Side-chain replacements in a minibinder against a HEPN domain protein

A helical tyrosine, flanked by an aspartate and arginines, lay at the centre of the site on the target, a HEPN domain-containing protein from Streptomyces. A 72-residue minibinder met this surface with three helices. All structures and outcomes here were computational predictions, untested by experiment.

Target sequence: MSERTGRVEAHRLLSGLRGEYDRYLESITYIPPTAIRHQEDMRRYLCLRFSGFLEKVTEVVLSDFIRRKSGGPIQEFALGELKVPNLTPKKFSDLLGKFGDAYPERFTARLGKVHTDTLADLLDVRNKVAHGSMQGGAKLDPSRYLALVETIYFWLFEEFMDEEPIEVKPDGSTS

Starting binder: LTEEQAKEIEEKLDKLKKKYGLGPDSQEAFSKFYKAFDNSDDDDDDDEFIAAEEPLAKAFDEMFDLLLEYKQ

Folding the sequences together gives this model.
């Protein structure tokens, strides 16, 4: 018996992320320009949200794929392989490669140089924040990270889902 | 924003951070929060990663709500 939870859960995750980003954008128009520390903390928080979204939505989509394509002990083994602590661009590429050598290649081609650099930056920031070593937040740009994770979201659907995503593409997003 | 409103907002934001254990050294608080849920490179259970986001999400949700009160 199969339930169609992957598509709906991925939609929930993206809608929540987009909603929180929109609240951030509106909120910062009322923050005092002298509140540098608070502004940087808000940007650090968003980086954790974007990286957490990336990790979770990837798990949701790939779990759905595994459940549709496998069963029994093989399914449980494959689901166990989706847990990748302290994700890095290399670990993400290796995860995709478990499904076939072409997936990392197509992923890199879809991202291009700008998104590939942004992914490395986002995951580096996430890991530095987790270790208490993050430099000041002035260099963080949440709009770049949103565009990146949306690009990855739609790519995951193209590669691993039988159904179209519920969301319409945002302005400026790629297919 | 007037200088008086700006000072009021900063004081309220500081109080919210203290309420949630973020304090004035938010970078170390983020790390402490995150390390409590993020295991090492081993393939241990990472379901706590999702749970770790909820306390931070509540703190920042209240900070955003506070800022949006000045929309009027």
């Amino acid at each position: 018996m199969s339930e169609r939870t992957g598509r709906v859960e991925a939609h929930r995750l993206l809608s929540g992320l987009r909603g929180e980003y929109d609240r951030y954008l509106e909120s910062i128009t009322y923050i005092p320009p002298t509140a540098i520390r608070h502004q940087e903390d808000m940007r650090r928080y968003l980086c954790l949200r974007f990286s957490g979204f990336l990790e979770k939505v990837t798990e949701v989509v790939l779990s759905d794929f595994i459940r549709r394509k496998s069963g029994g002990p093989i399914q449980e083994f494959a689901l166990g392989e989706l847990k990748v602590p302290n994700l890095t661009p290399k670990k993400f590429s290796d995860l995709l490669g478990k499904f076939g050598d072409a997936y990392p290649e197509r992923f890199t081609a879809r991202l291009g140089k700008v998104h590939t650099d942004t992914l490395a930056d986002l995951l580096d920031v996430r890991n530095k924040v987790a270790h208490g070593s993050m430099q000041g937040g002035a260099k963080l740009d949440p709009s770049r990270y949103l565009a990146l994770v949306e690009t990855i979201y739609f790519w995951l659907f193209e590669e691993f889902m039988d159904e179209e995503p519920i969301e319409v593409k945002p302005d400026g997003s790629t297919s | 924003l007037t200088e008086e409103q700006a000072k009021e907002i900063e004081e309220k934001l500081d109080k919210l951070k203290k309420k949630y254990g973020l304090g004035p050294d938010s970078q170390e608080a983020f790390s402490k929060f995150y390390k409590a849920f993020d295991n090492s490179d081993d393939d241990d259970d990472d379901d706590e990663f999702i749970a770790a986001e909820e306390p931070l999400a509540k703190a920042f949700d209240e900070m955003f709500d506070l800022l949006l009160e000045y929309k009027q």

Each step altered the working design, meaning the best binder so far, and was compared with it. Only improvements were carried forward. Replaced residues always belonged to the binder, and their contact partners to the target.

Step 1. Tryptophan went in place of Tyr34, which rested on target Leu48, Arg126 and Ala130 from helix 2. The modelled interaction was essentially unchanged. The larger ring touched Leu48 and Val129, apparently a fair exchange of nonpolar contacts.

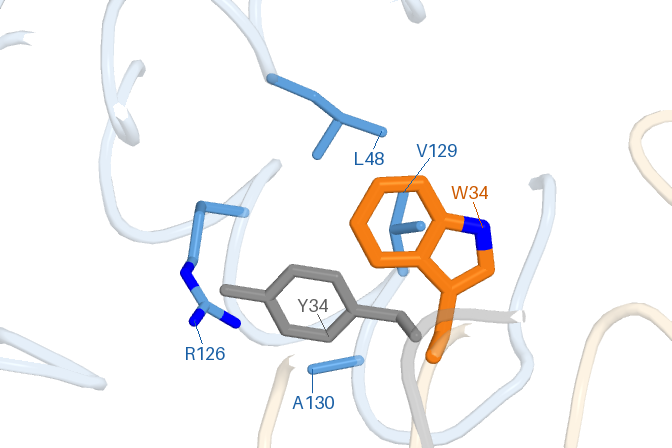
Tryptophan (orange) in place of Tyr34 (gray) is shown with target Leu48, Arg126, Val129 and Ala130 (blue). Only one of the repeated predictions is pictured each time, with dashes for its possible hydrogen bonds; a bond that most other predictions lack is treated as absent in the text.

Step 2. This step put lysine in place of Ala6, aspartate in place of Leu56 and arginine in place of Ala57. Ala6 had touched target Pro32, while Leu56 lay against Tyr45 and Ala57 grazed it. The result was far inferior by the score. No reliable pose emerged, perhaps because charges suited these nonpolar contacts poorly.

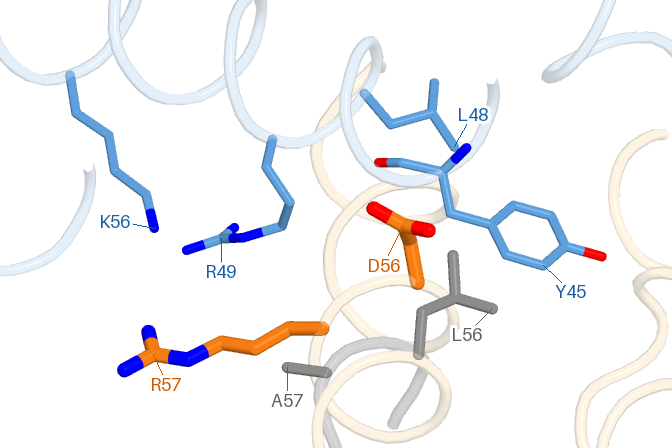
Aspartate and arginine in place of Leu56 and Ala57 appear with target Tyr45 and Arg49.

Step 3. Tryptophan came in place of Glu10, tyrosine in place of Asp38 and asparagine in place of the binder's Asp41. Glu10 had hydrogen-bonded to target Thr34 and Ala35, Asp38 had paired with Arg126, and the loop aspartate had brushed Pro85. The modelled interaction became much weaker. The binder could not be placed with confidence; lost polar contacts were a possible cause.

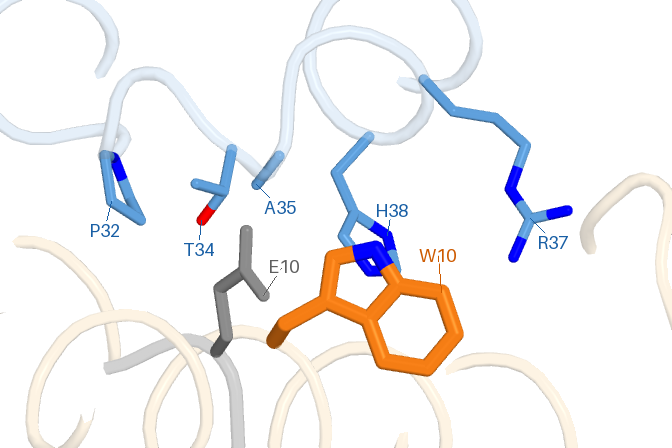
Tryptophan in place of Glu10 is drawn with target Thr34, Ala35 and His38.

Step 4. Aspartate was tried in place of Ala57, which grazed target Tyr45 from helix 3. The modelled interaction weakened. Asp57 formed a salt bridge with Arg49, but the binder shifted and lost bonds to target Ala130 and Arg126, which probably outweighed the gain.

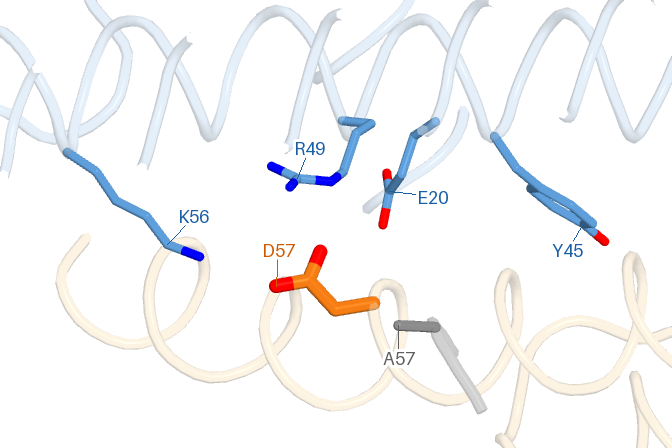
Aspartate in place of Ala57 appears with target Tyr45 and Arg49.

Step 5. Isoleucine went in place of Gln27, lysine in place of Phe37 and tyrosine in place of Glu53. Gln27 had hydrogen-bonded to the backbone of target Gly132 and Met134, Phe37 had lacked a steady partner, and Glu53 had paired with Arg49. The modelled interaction grew stronger, and all three entered the working design. Ile27 nestled against target Arg44, Val129 and the Gly132–Met134 loop, while Lys37 formed a salt bridge with Glu55. Tyr53 hydrogen-bonded to Tyr45 and Arg49 and touched Leu48. Broader packing or the new charge pair may have helped, but the effects were inseparable.

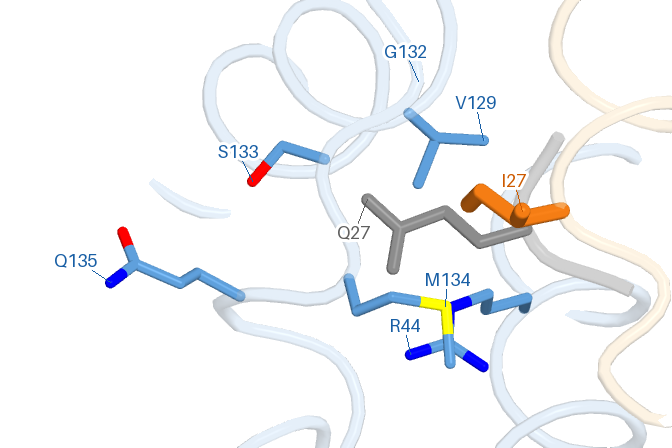
Isoleucine in place of Gln27 is shown with target Arg44, Val129 and Met134.

Step 6. Lysine was put in place of Tyr53, the helix 3 partner of target Tyr45, Leu48 and Arg49. By the score, little changed. Lys53 held no lasting contact, suggesting that the ring was dispensable, although a new salt bridge from binder Asp25 to target Arg37 may have compensated.

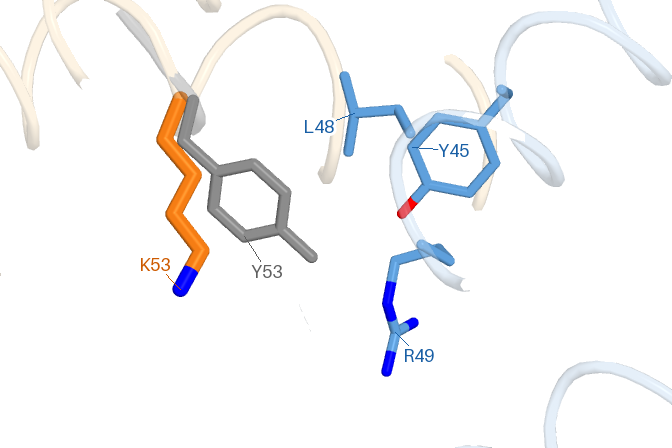
Lysine in place of Tyr53 appears with target Tyr45, Leu48 and Arg49.

Step 7. Asparagine came in place of Asp25, a loop residue touching target Met134. The modelled interaction held level. Asn25 had no steady partner, so that contact probably mattered little.

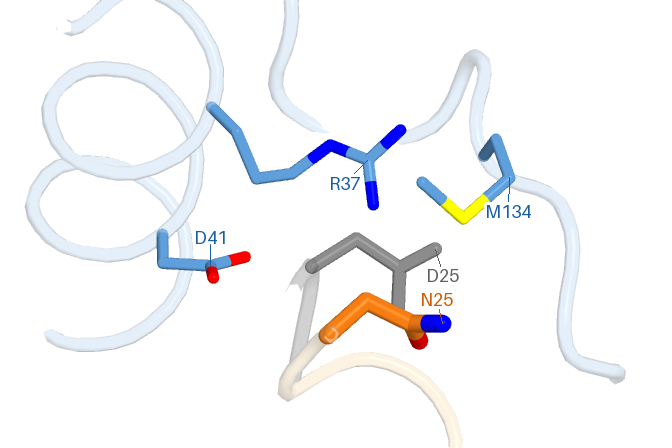
Asparagine in place of Asp25 is drawn with target Arg37, Asp41 and Met134.

Step 8. Lysine went in place of Pro24, glutamine in place of Phe60 and histidine in place of Leu68. Pro24 had skimmed target Arg37 and Asp41; on helix 3, Phe60 had covered Asp41, Met42 and Tyr45, and Leu68 had touched Glu26 and Ser27. The modelled interaction weakened sharply. In a shifted pose, Lys24 found no partner, Gln60 hydrogen-bonded to Arg49 and the Met42 backbone, and His68 to Glu26. These bonds may have been poor substitutes for nonpolar packing, though losing proline could also have loosened the loop.

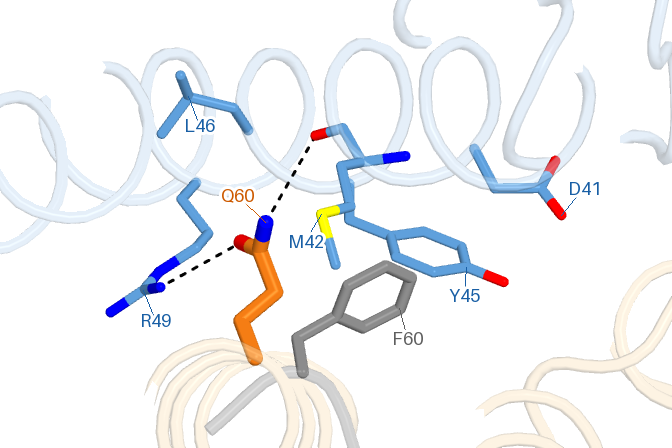
Glutamine in place of Phe60 appears with target Asp41, Met42, Tyr45 and Arg49.

Step 9. The replacements were tyrosine in place of Phe33, lysine in place of Tyr34 and methionine in place of Leu68. Both rings had leaned on target Leu48, with Tyr34 also reaching Arg126, Val129 and Ala130; Leu68 had met Glu26 and Ser27. By the score, this variant was greatly inferior. The binder moved, Tyr33 and Lys34 disengaged, and Met68 lay on Glu26 and Tyr30. Lost aromatic packing was a plausible but unisolated cause.

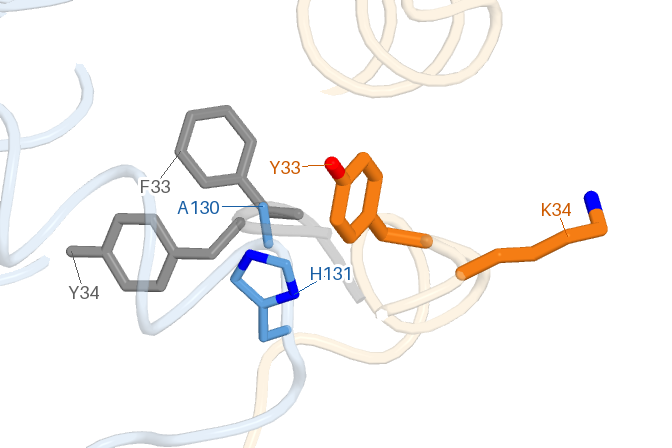
Tyrosine and lysine in place of Phe33 and Tyr34 appear with target Ala130 and His131, the old binder overlaid on the new pose.

Step 10. Lysine was tried in place of Asp25, beside target Met134. The designs were comparable by the score. Lys25 made no persistent contact, and the tolerated charge reversal suggested a peripheral position.

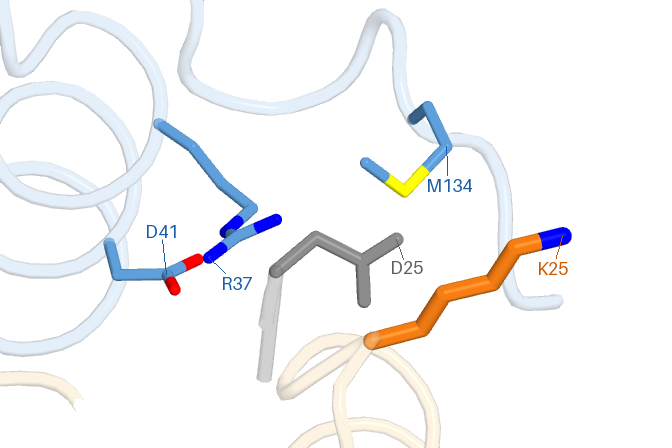
Lysine in place of Asp25 is shown with target Arg37, Asp41 and Met134.

Step 11. Aspartate in place of Ala57, still grazing target Tyr45, was repeated on the newer working design. The modelled interaction stayed about the same. Asp57 only brushed Tyr45, without the Arg49 bridge or the shift of step 4, so its effect seemed to depend on its surroundings.

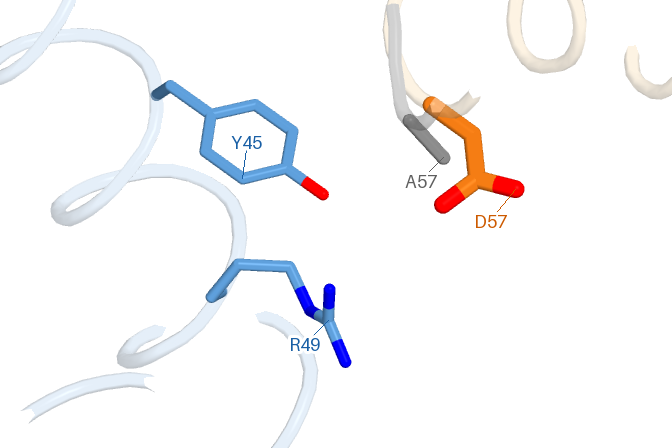
Aspartate in place of Ala57 is drawn with target Tyr45 and Arg49.

Step 12. Alanine went in place of Ser31, which hydrogen-bonded from helix 2 to the backbone of target Ala130. This made no appreciable difference by the score. Ala31 rested on the same residue, so a small side chain apparently sufficed.

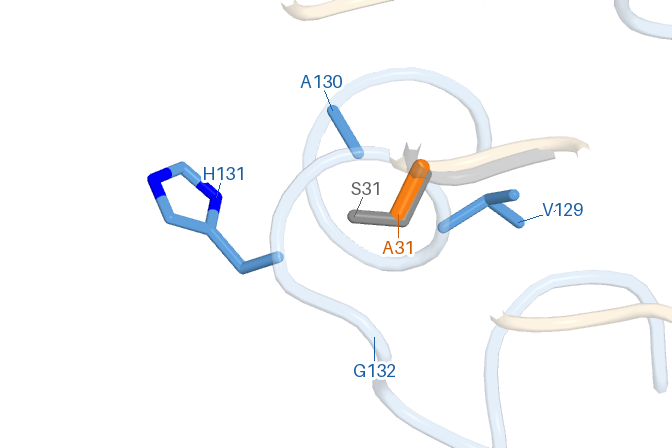
Alanine in place of Ser31 appears with target Val129, Ala130 and His131.

Step 13. Lysine came in place of Ala6, leucine in place of Lys17 and phenylalanine in place of Tyr34. On helix 1, Ala6 had touched target Pro32, and Lys17 had bonded to His38 and Asp41; Tyr34 had hydrogen-bonded to the Leu48 backbone. A weaker modelled interaction followed. Lys6 still touched Pro32 and Phe34 kept the ring contacts without the hydrogen bond, while Leu17 met only His38. Losing the salt bridge to target Asp41 was one possible reason.

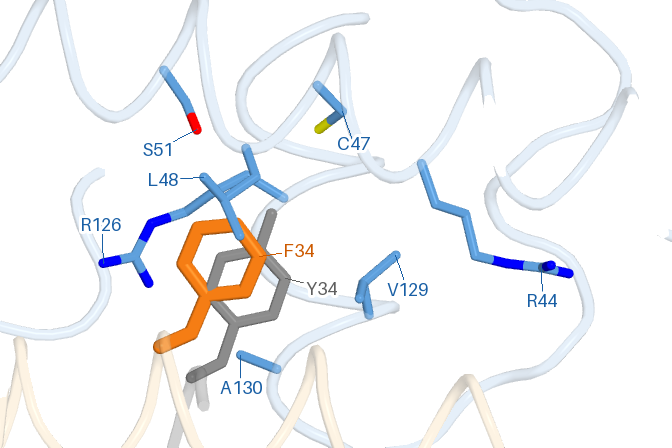
Phenylalanine in place of Tyr34 is shown with target Leu48, Arg126 and Ala130.

Step 14. Phenylalanine alone went in place of Tyr34, which lay on target Leu48, Arg126, Val129 and Ala130. The modelled interaction was much as before. Phe34 retained that packing, implying that the hydroxyl was unnecessary and that step 13's decline involved the helix 1 replacements.

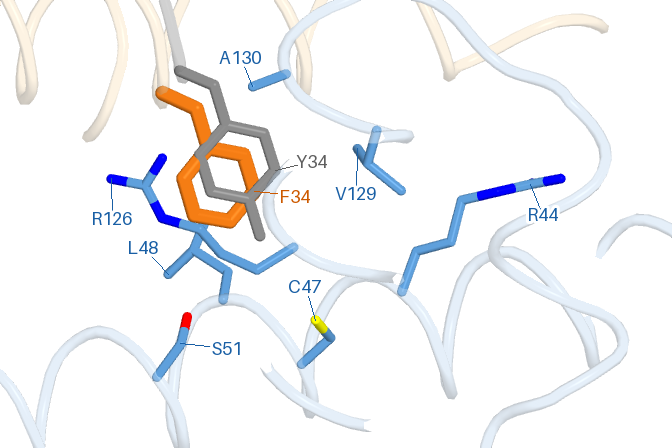
Phenylalanine in place of Tyr34 appears with target Leu48, Arg126, Val129 and Ala130.

Step 15. Arginine was put in place of Ser26, which hydrogen-bonded to target Asp41 from the start of helix 2. The variant proved inferior by the score. Despite its complementary charge, Arg26 found no stable partner and the pose changed, probably because it was too long for the space.

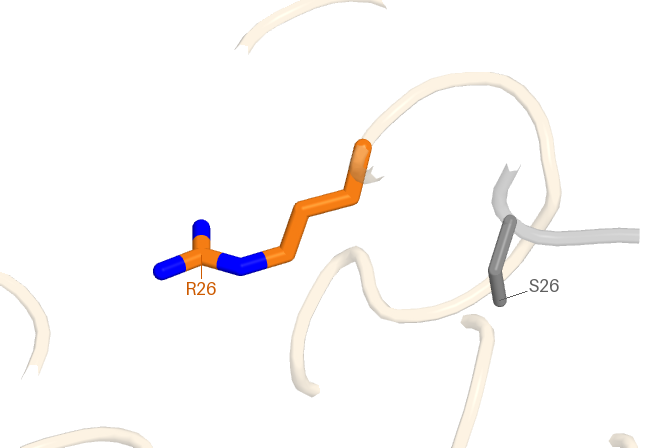
Arginine in place of Ser26 is shown with the old binder overlaid on the new pose.

Step 16. Lysine went in place of Leu13, valine in place of Leu67 and histidine in place of Lys71. Leu13 had touched target Ile31 and His38; Leu67 had sat among Ser27, Tyr30, Ile31 and Met42; Lys71 had paired with Glu26. The modelled interaction was far weaker. No dependable pose remained to inspect, but disrupted packing around target Ile31 may have contributed.

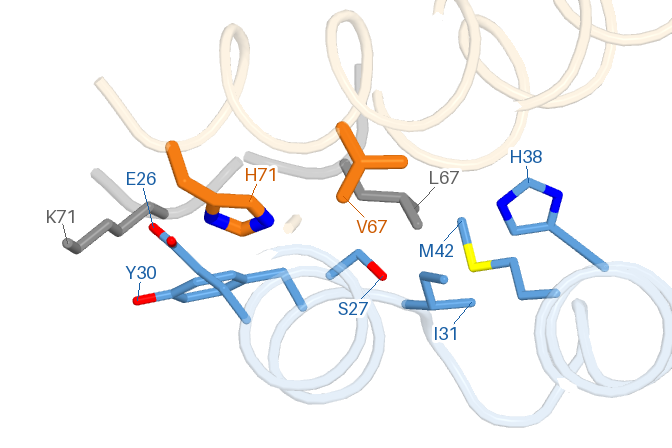
Valine and histidine in place of Leu67 and Lys71 appear with target Glu26, Tyr30, Ile31 and Met42.

Step 17. Threonine was tried in place of Ser26, the hydrogen-bond partner of target Asp41. The variant was superior by the score and became the working design. Thr26 kept the same bond and packing, while binder Lys37 came close to the like-charged target Arg126. These contacts did not explain the gain, though the added methyl may have steadied the hydroxyl.

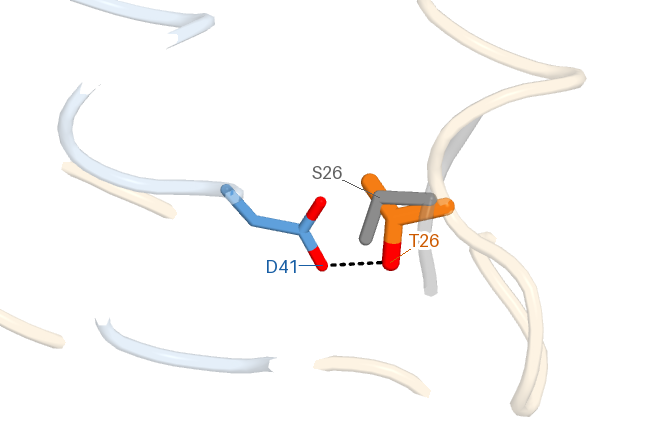
Threonine in place of Ser26 is drawn with target Asp41.

The best design overall came from step 17 and carried Thr26, Ile27, Lys37 and Tyr53. It was superior to the start by the score, with a confidently predicted interface.

Final binder: LTEEQAKEIEEKLDKLKKKYGLGPDTIEAFSKFYKAKDNSDDDDDDDEFIAAYEPLAKAFDEMFDLLLEYKQ

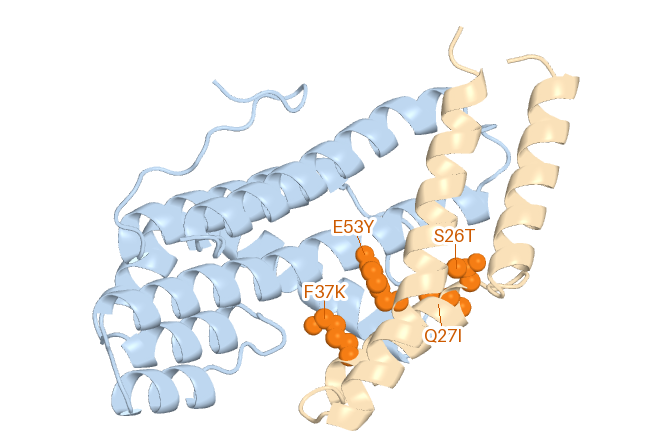
The final complex is shown with the target pale blue, the binder pale orange and the replaced side chains as orange spheres.

The predictions favored a nonpolar core: binder Phe30 and Phe60 around target Tyr45, an aromatic ring at position 34 against Leu48, and Leu13, Phe64 and Leu67 over the Ile31 and Met42 patch. Much of this rested on contacts or combined replacements, and Phe30 and Phe64 were never varied. Target Asp41 was best served by a small hydroxyl residue at binder position 26, preferably threonine, and probably by Lys17. Binder Ile27, Lys37 and Tyr53 were favored as a set, although position 53, like 25 and 31, tolerated change. The predictions disfavored arginine at binder position 26, aspartate at 57 in the starting design, and combinations that put polar groups on nonpolar contacts or removed the polar anchors Glu10 and Asp38.